# Shaping a nanobody against a cupin domain

The target is a cupin type-2 domain-containing protein from Pseudomonadota. Its binding site combines a group of strands with neighbouring loops and presents aromatic, aliphatic and charged side chains.

Target sequence: MLRIGNLFDIERTPGDGERFDTLVAGSNVTIERIVSAGHASPPGFWYDDPRAEWVVLLSGAAVLEFEHDAARHALHAGDHLLIDAHCRHRVAWTDPSVPTVWLAVYHEPERVASSASAPARPS

Starting nanobody: EVQLVESGGGLVQPGGSLTLSCAASGFTFSRSVMAWYRQAPGKKRELVAYIQSSGSTDYMKSVKGRFTISRDNAKNSVYLQMNSLRAEDTAVYYCAAIRSHFGVLYWGQGTLVTVSS

This is the structural model for those sequences.
């Protein structure tokens, strides 16, 4: 069934938590919309995911940090990046005055998929 | 209707042990990072330990080797085993759910741990 949505159709949430909406849940890919408003990773926390993540900031503003890298990475609308599997990172800041809307695409590393699909080929 | 319900707090003597439990409902527990935080009187809330959805764990330096975080995805529960307790471990302990690298989604109500003779 055809479903048409708009990533900027957001309802203000009564609670204070970030909002996550799964848009696509495939065997090799997950696509989520994330809505933040002043949310940030806790001090001392680093996210470590076995999946790679391509993420774009659609509106709002944020700052990312990576454990291996001293630099802070400011993001504005239209900015995107690929975060490799196991690349430890955190969100240092999101703008508390307006919603920050993200689109995240998580995909599996190739080496997991190749063992499942091929019969033994010869020698 | 997300709920995180802590239990297992209480009064214990220095050198003693406690196990904290947190029962979770209303979200996809197996995809969440779960964490324990604590807040001592007059101090800011601080991260104690967390466990990734993959099972990987990390601890603050002062509790490493004494505390163990674990999870049971079948019971939607996370645990904190606290051994060799010290007076400075006295705090309200909070369960937290972190959906992704973008911050804490949900907090529990807290359970008090008091370490004194």
């Amino acid at each position: 069934m055809l479903r048409i949505g708009n990533l900027f159709d957001i309802e203000r949430t009564p609670g204070d938590g970030e909002r996550f909406d799964t848009l696509v849940a495939g065997s090799n890919v997950t696509i989520e919309r994330i809505v933040s408003a002043g949310h940030a990773s806790p001090p001392g926390f680093w996210y470590d995911d076995p999946r790679a993540e391509w993420v774009v900031l659609l509106s709002g503003a944020a700052v990312l940090e990576f454990e291996h890298d001293a630099a802070r990475h400011a993001l504005h609308a239209g900015d995107h990046l690929l975060i490799d599997a196991h690349c430890r990172h955190r969100v240092a800041w999101t703008d508390p005055s307006v919603p920050t809307v993200w689109l995240a695409v998580y995909h599996e590393p190739e080496r997991v998929a190749s063992s499942a699909s091929a019969p033994a080929r010869p020698s | 209707e997300v709920q995180l319900v802590e239990s297992g707090g209480g009064l214990v003597q220095p050198g003693g042990s406690l196990t904290l439990s947190c029962a979770a409902s209303g979200f996809t527990f197996s995809r969440s990072v779960m964490a324990w935080y604590r807040q001592a009187p007059g101090k800011k809330r601080e991260l104690v330990a967390y466990i990734q959805s993959s099972g990987s764990t990390d601890y603050m330096k002062s509790v490493k080797g004494r505390f163990t975080i674990s999870r049971d995805n079948a019971k939607n529960s996370v645990y904190l085993q606290m051994n060799s307790l010290r007076a400075e471990d006295t705090a309200v302990y909070y369960c937290a759910a972190i959906r992704s690298h973008f911050g804490v989604l949900y907090w529990g109500q807290g359970t008090l741990v008091t370490v004194s003779s």

All structures here, and all verdicts on whether binding rises, falls or holds, come from computation rather than measurement. Residues are numbered sequentially along each chain, not by an antibody scheme.

In the starting model, the binder's CDR3 reaches the target's strands, with Arg99 at Glu32, His101 at Glu53 and His89, and Phe102 against Phe20, Ile34, Val91 and Trp102. The binder's Val33, Leu47, Tyr50 and Ile98 surround Phe45 in a target loop, and its Asp58 pairs with target Arg88. Each variant is built on the best design so far and compared with it.

## CDR3 and the target's strands

The first variant has leucine in place of Arg99, tyrosine in place of His101 and aspartate in place of Leu105, all in CDR3. It is predicted to bind far worse and is set aside. No reliable complex emerges, so only the old contacts offer clues. Leucine cannot keep the salt bridge to target Glu32, tyrosine may not fit where histidine bonds to Glu53 and His89, and aspartate is a poor partner for the ring of Phe20.

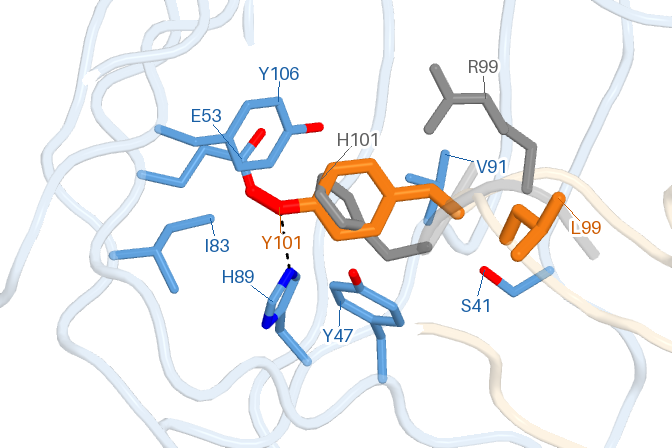
Tyrosine in place of His101 and leucine in place of Arg99 near target Tyr47, Glu53 and His89, with old side chains gray, new ones orange and target residues blue. Each close-up shows one of several predicted models, with close polar atoms joined by dashes; only those that persist from model to model count as bonds in the text.

With tryptophan in place of Gln52 in CDR2, plus isoleucine in place of Ser100 and glutamine in place of Gly103 in CDR3, the nanobody is predicted to bind much worse. Originally, Gln52 bonds to the backbone of target Trp46, Ser100 rests on Phe20, and Gly103 grazes Glu18, Ala40 and Ser41. Every replacement adds bulk, so crowding is plausible, but the new arrangement is too uncertain to tell. None is kept.

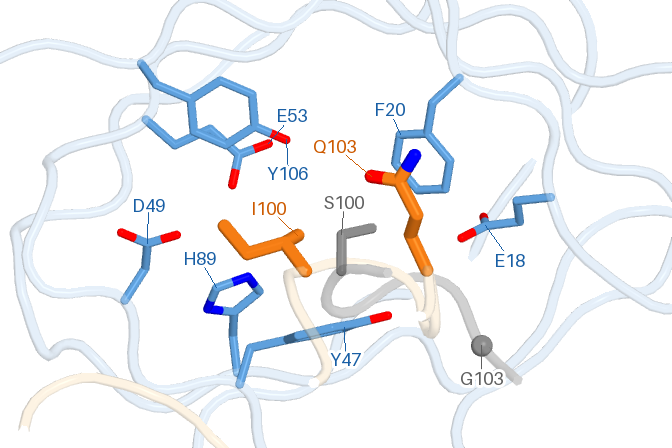
Isoleucine in place of Ser100 and glutamine in place of Gly103, with target Glu18, Phe20 and Tyr47.

Next come threonine in place of Ser53 in CDR2, glycine in place of Ser100 and proline in place of His101. This variant is predicted to bind far better and becomes the best design so far. Proline gives up histidine's hydrogen bonds to target Glu53 and His89 but still lies against Tyr47, His89 and Val91, adding contact with Arg90 and a backbone-to-backbone hydrogen bond with Val91. Gly100 leaves target Phe20, Thr53 brushes Pro50, and the binder's Gln52 gains contact with Tyr47. A flexible glycine beside a rigid proline may help the loop settle against the strand, although no single replacement can be credited.

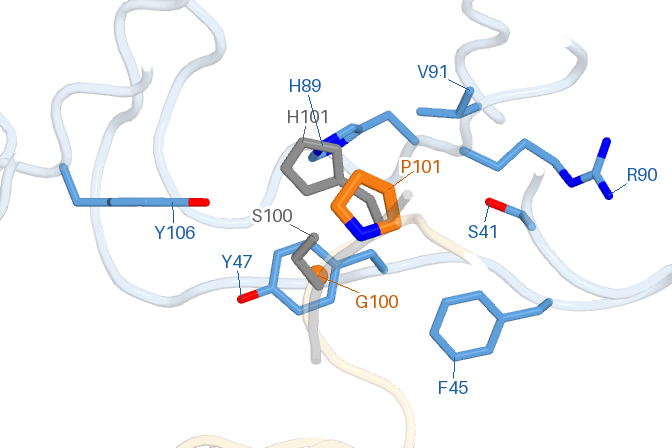
Proline in place of His101 and glycine in place of Ser100, with target Tyr47, His89, Arg90 and Val91.

Alanine in place of Gly103 together with glycine in place of Leu105 is predicted to be neutral, and the pair is not adopted. Position 103 keeps its backbone hydrogen bond to target Glu18, while position 105 loses its hold on Phe20. Either that packing is dispensable or the alanine offsets its loss.

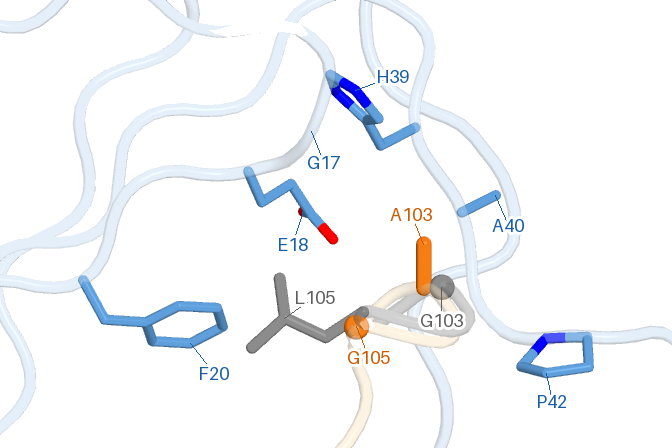
Alanine in place of Gly103 and glycine in place of Leu105, with target Glu18, Phe20 and His39.

## CDR1 and the pocket around target Val91

A variant with serine in place of Arg31 in CDR1 and arginine in place of Pro101 is predicted to bind about as well as the best design so far, which stays. Arg101 trades the backbone bond with target Val91 for a salt bridge to Glu53, a hydrogen bond to His89 and contact with Trp102. Ser31 removes a positive charge near target Arg51 but makes no lasting contact. The two effects could be small, or they could cancel.

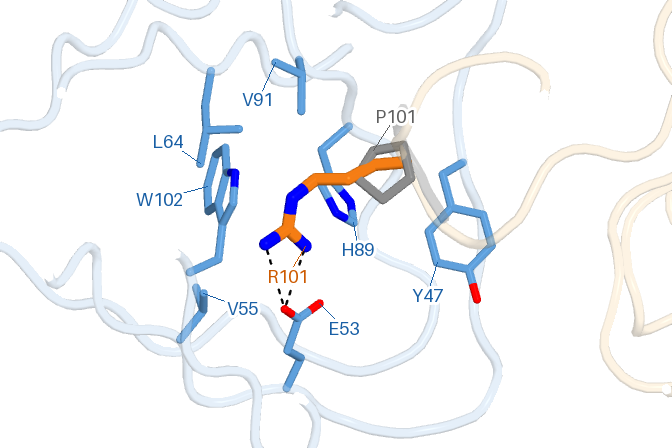
Arginine in place of Pro101, with target Tyr47, Glu53, His89 and Trp102.

Threonine in place of Pro101, on its own, is predicted to be strongly deleterious, so proline remains. Threonine touches the same target residues and keeps the backbone bond to Ser41, but the one to Val91 disappears. Proline's ring probably holds the backbone in position for that bond, whereas threonine offers neither this restraint nor the reach to Glu53.

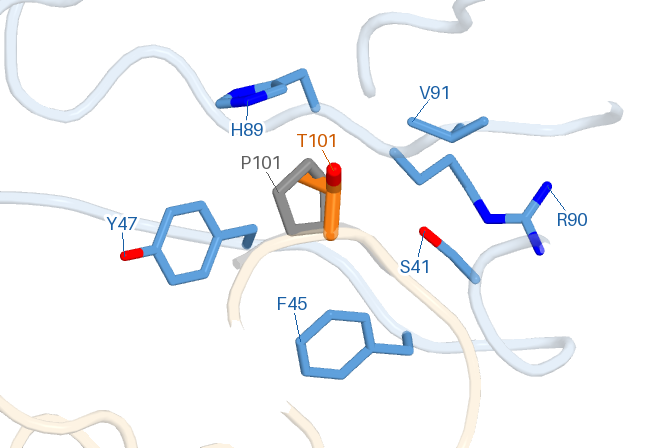
Threonine in place of Pro101, with target Ser41, Tyr47, His89 and Val91.

Tyrosine in place of Ser32 in CDR1, combined with alanine in place of Gly103, is predicted to be beneficial, and both are carried forward. Ala103 retains the backbone bond to target Glu18 and now lies against His39, suggesting that its methyl group fills a small gap. Position 32 has no stable target contact before or after, so the contacts do not explain any share it has in the gain.

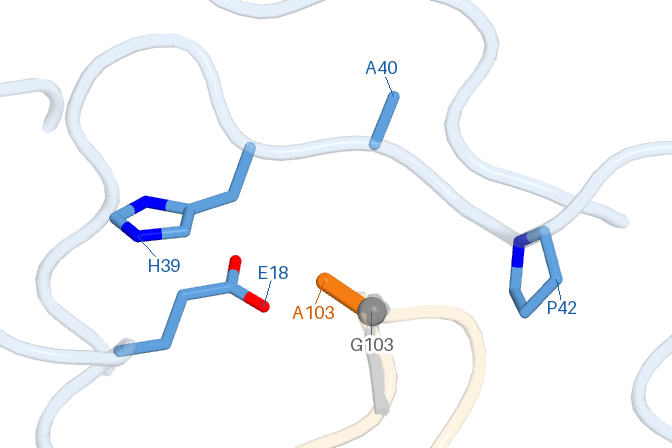
Alanine in place of Gly103, with target Glu18, His39, Ala40 and Pro42.

Arginine in place of Pro101 now returns alone. The variant is predicted to bind better and becomes the best design so far. The long side chain runs along target Tyr47, His89, Val91 and Trp102, hydrogen bonds to His89 and forms a salt bridge with Glu53. These gains apparently outweigh the lost backbone bond to Val91. The earlier neutral result may reflect the accompanying loss of Arg31, though positions 32 and 103 also differed.

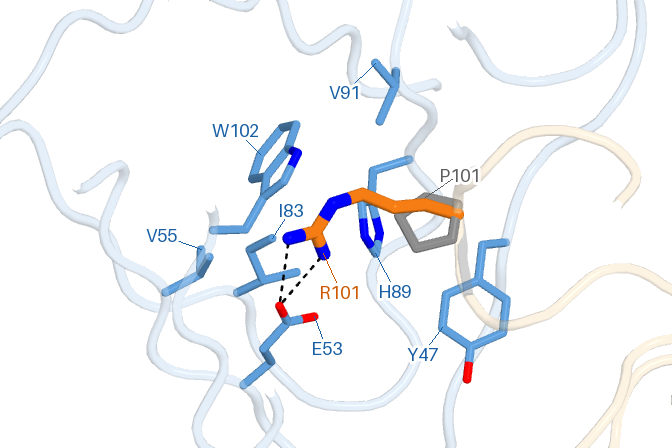
Arginine in place of Pro101, with target Glu53, His89, Val91 and Trp102.

Leucine in place of Arg31, threonine in place of Val33 in CDR1 and proline in place of Arg101 give a variant predicted to bind far worse, and it is dropped. Arg31, which by now pairs with target Glu32, gives way to a residue without a stable contact. Thr33 keeps Phe45 but loses Tyr47, and proline regains the Val91 bond at the cost of the Glu53 salt bridge. Since proline alone trailed arginine by less, the CDR1 replacements probably add to the loss.

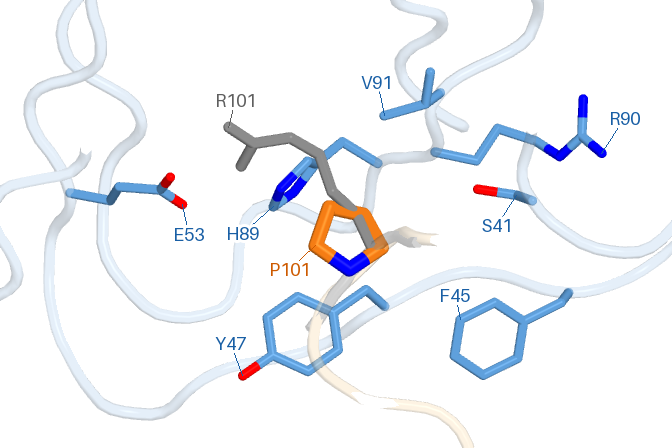
Proline in place of Arg101, with target Tyr47, Glu53, His89 and Val91.

## The aromatic contacts

The next variant carries tyrosine in place of Val33 and, in CDR3, isoleucine in place of both Phe102 and Val104. The combination is predicted to be highly deleterious and is not kept. It yields no trustworthy binding geometry. Isoleucine may fail to cover the surface that Phe102 spans from target Phe20 to Trp102, and tyrosine may be too large for valine's space beside Phe45 and Tyr47. Val104 only skims target Pro42, so its role is harder to read.

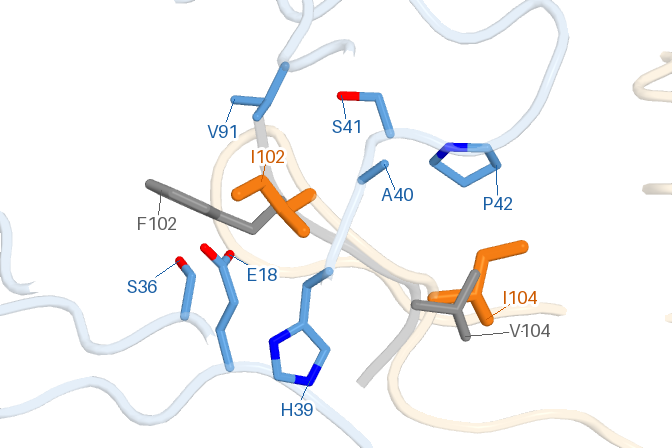
Isoleucine in place of Phe102 and of Val104, with target Glu18, Ser41, Pro42 and Val91.

Methionine in place of both Val33 and the CDR2 residue Tyr50 is predicted to make binding much worse, and the original residues stay. Both of them press on target Phe45, and Tyr50 also hydrogen bonds to the backbone of Trp46. Methionine is hydrophobic but flexible, and lacks tyrosine's ring and hydroxyl. This patch may need a particular shape, although the variant cannot be placed on the target with confidence.

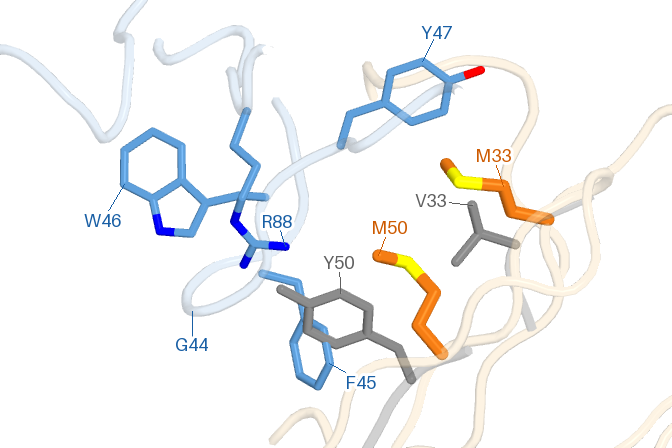
Methionine in place of Tyr50 and of Val33, with target Phe45, Trp46 and Tyr47.

## The charges around target Phe20

With leucine in place of Thr53, leucine in place of Arg99 and arginine in place of Gly100, the nanobody is predicted to bind worse, and the best design so far stands. Leu99 still meets target Phe20 but loses the bonds to Thr22 and Glu32, while Leu53 only brushes Tyr47. Arg100 takes over the Glu32 salt bridge and contacts target Tyr47 and Tyr106, yet sits close to Arg51. Repulsion there may make position 100 a poorer home for the charge.

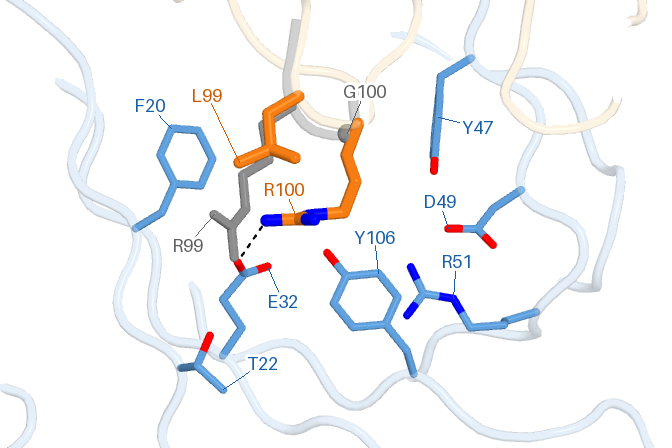
Arginine in place of Gly100 and leucine in place of Arg99, with target Phe20, Thr22, Glu32 and Arg51.

Arginine in place of Tyr32, histidine in place of Arg101 and aspartate in place of Leu105 are together predicted to be strongly deleterious, and are discarded. Position 32 still has no stable contact. Histidine bonds to target His89 and the Val91 backbone but lacks the Glu53 salt bridge, and Asp105 exchanges packing against Phe20 for a place near the like-charged Glu18. New CDR3 contacts with target Ala40 and Pro42 apparently cannot compensate.

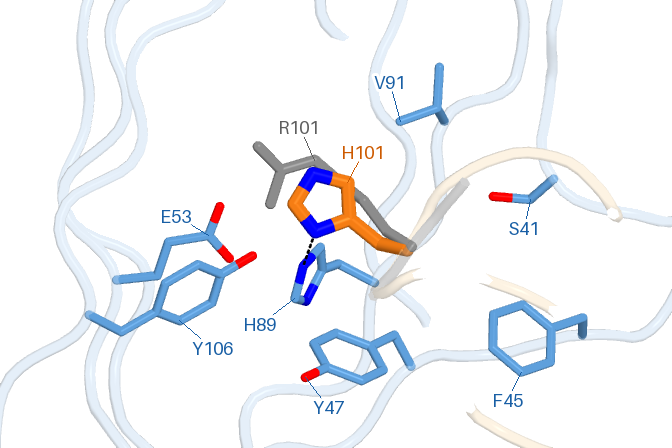
Histidine in place of Arg101, with target Tyr47, Glu53, His89 and Val91.

A variant with lysine in place of Arg31 and aspartate in place of Leu105 is predicted to bind far worse and is not retained. Lysine preserves the charge but not the salt bridge to target Glu32. Asp105 scarcely reaches Phe20, and the binder's Arg99 loses its bond to Thr22. Because glycine at 105 appeared in a neutral variant, lost packing alone seems an insufficient explanation. The added negative charge or the missing arginine may matter more.

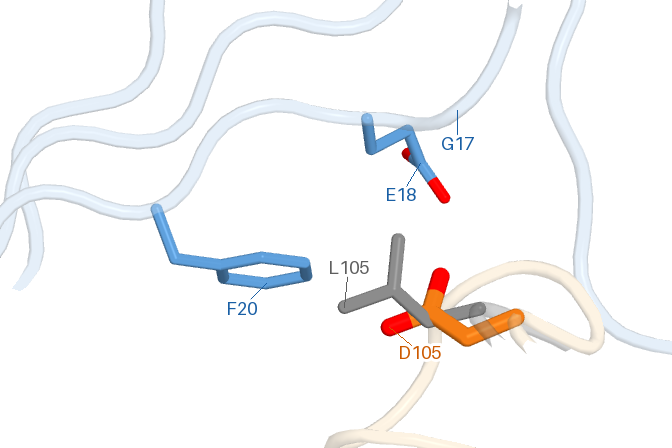
Aspartate in place of Leu105, with target Gly17, Glu18 and Phe20.

Pairing proline in place of Arg99 with aspartate in place of Leu105 is predicted to be severely deleterious, so neither is adopted. Proline stays against target Phe20 but cannot bond to Thr22 or Glu32 as arginine does. Asp105 makes no lasting contact, and the binder's Arg101 loses target Trp102 while gaining a bond to Tyr106, which suggests a shift in the loop.

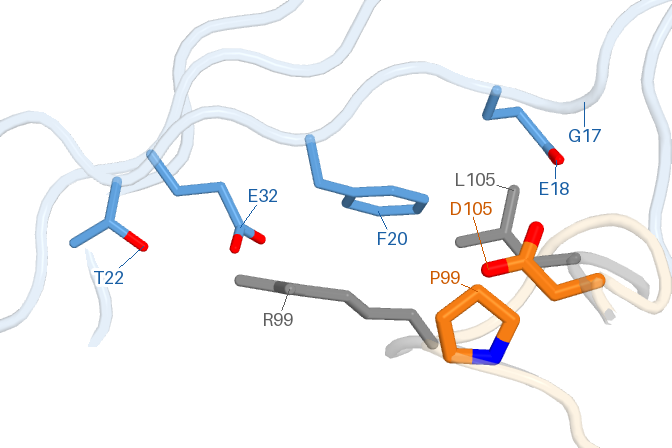
Proline in place of Arg99 and aspartate in place of Leu105, with target Glu18, Phe20, Thr22 and Glu32.

## CDR2 and CDR3 beside target Tyr47

Tyrosine in place of Gln52 and serine in place of Thr53 produce a variant predicted to bind much worse, which is set aside. Gln52 hydrogen bonds to the target backbone at Trp46 and Asp48. Tyrosine keeps the Trp46 bond and the packing against Tyr47 and Asp48, but swaps the Asp48 bond for one to Arg88. Serine loses a glancing contact with Pro50. Glutamine may match this stretch of backbone better, though such modest differences do not fully explain so large a drop.

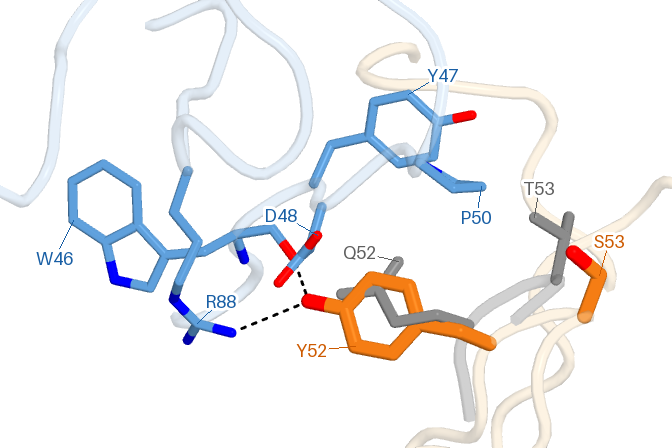
Tyrosine in place of Gln52 and serine in place of Thr53, with target Trp46, Asp48, Pro50 and Arg88.

Leucine in place of Arg101, with nothing else changed, is predicted to be strongly deleterious, and arginine stays. No dependable model of the complex results. Leucine can neither bond to target Glu53 and His89 nor restrain the backbone as proline does, which suggests that hydrophobicity alone does not satisfy this pocket.

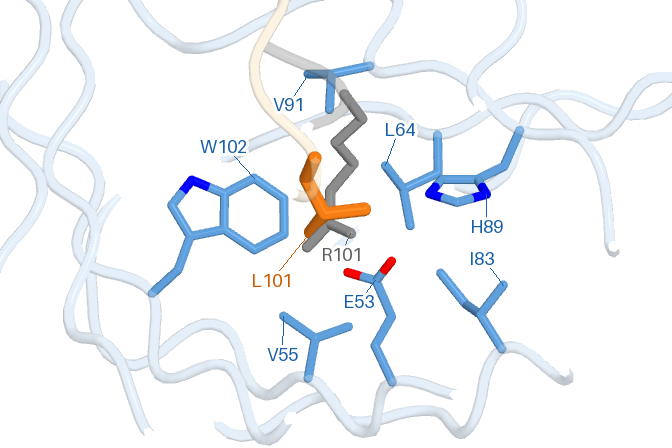
Leucine in place of Arg101, with target Glu53, His89, Val91 and Trp102.

## The interface as a whole

The best design overall has tyrosine in place of Ser32, threonine in place of Ser53, glycine in place of Ser100, arginine in place of His101 and alanine in place of Gly103. It is predicted to bind far better than the starting nanobody, and its interface is modelled with confidence.

Final sequence: EVQLVESGGGLVQPGGSLTLSCAASGFTFSRYVMAWYRQAPGKKRELVAYIQTSGSTDYMKSVKGRFTISRDNAKNSVYLQMNSLRAEDTAVYYCAAIRGRFAVLYWGQGTLVTVSS

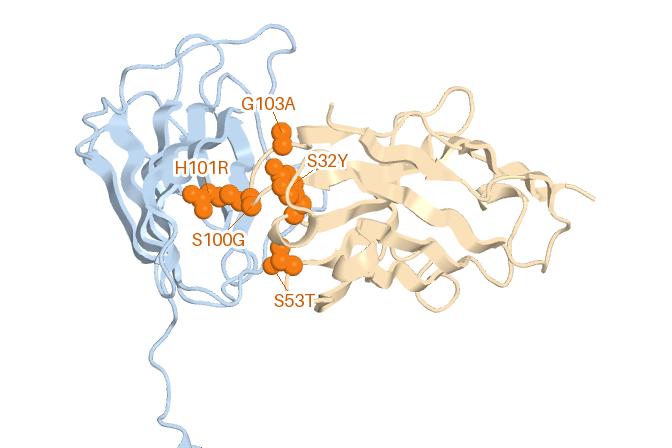
The whole final complex, with the target pale blue, the binder pale orange and side chains that differ from the start as orange spheres.

The predictions favor a binder whose CDR3 combines packing with positive charges directed at the target's glutamates. The clearest evidence concerns position 101, the only one varied alone. Arginine reaching target Glu53 does best, proline is a workable alternative, and threonine and leucine fare badly.

The other preferences are inferred from combined replacements. The favored binder has arginines at 31 and 99 for target Glu32, phenylalanine at 102 for the hydrophobic strand surface, and small residues at 100 and 103. Its compact Val33 and aromatic Tyr50 hold target Phe45, while Gln52 bonds to the adjoining backbone. The predictions argue against larger side chains at 33, aromatic rings at 52, removing the charge at 99, and aspartate at 105, where leucine better suits a surface bearing target Phe20 and Glu18.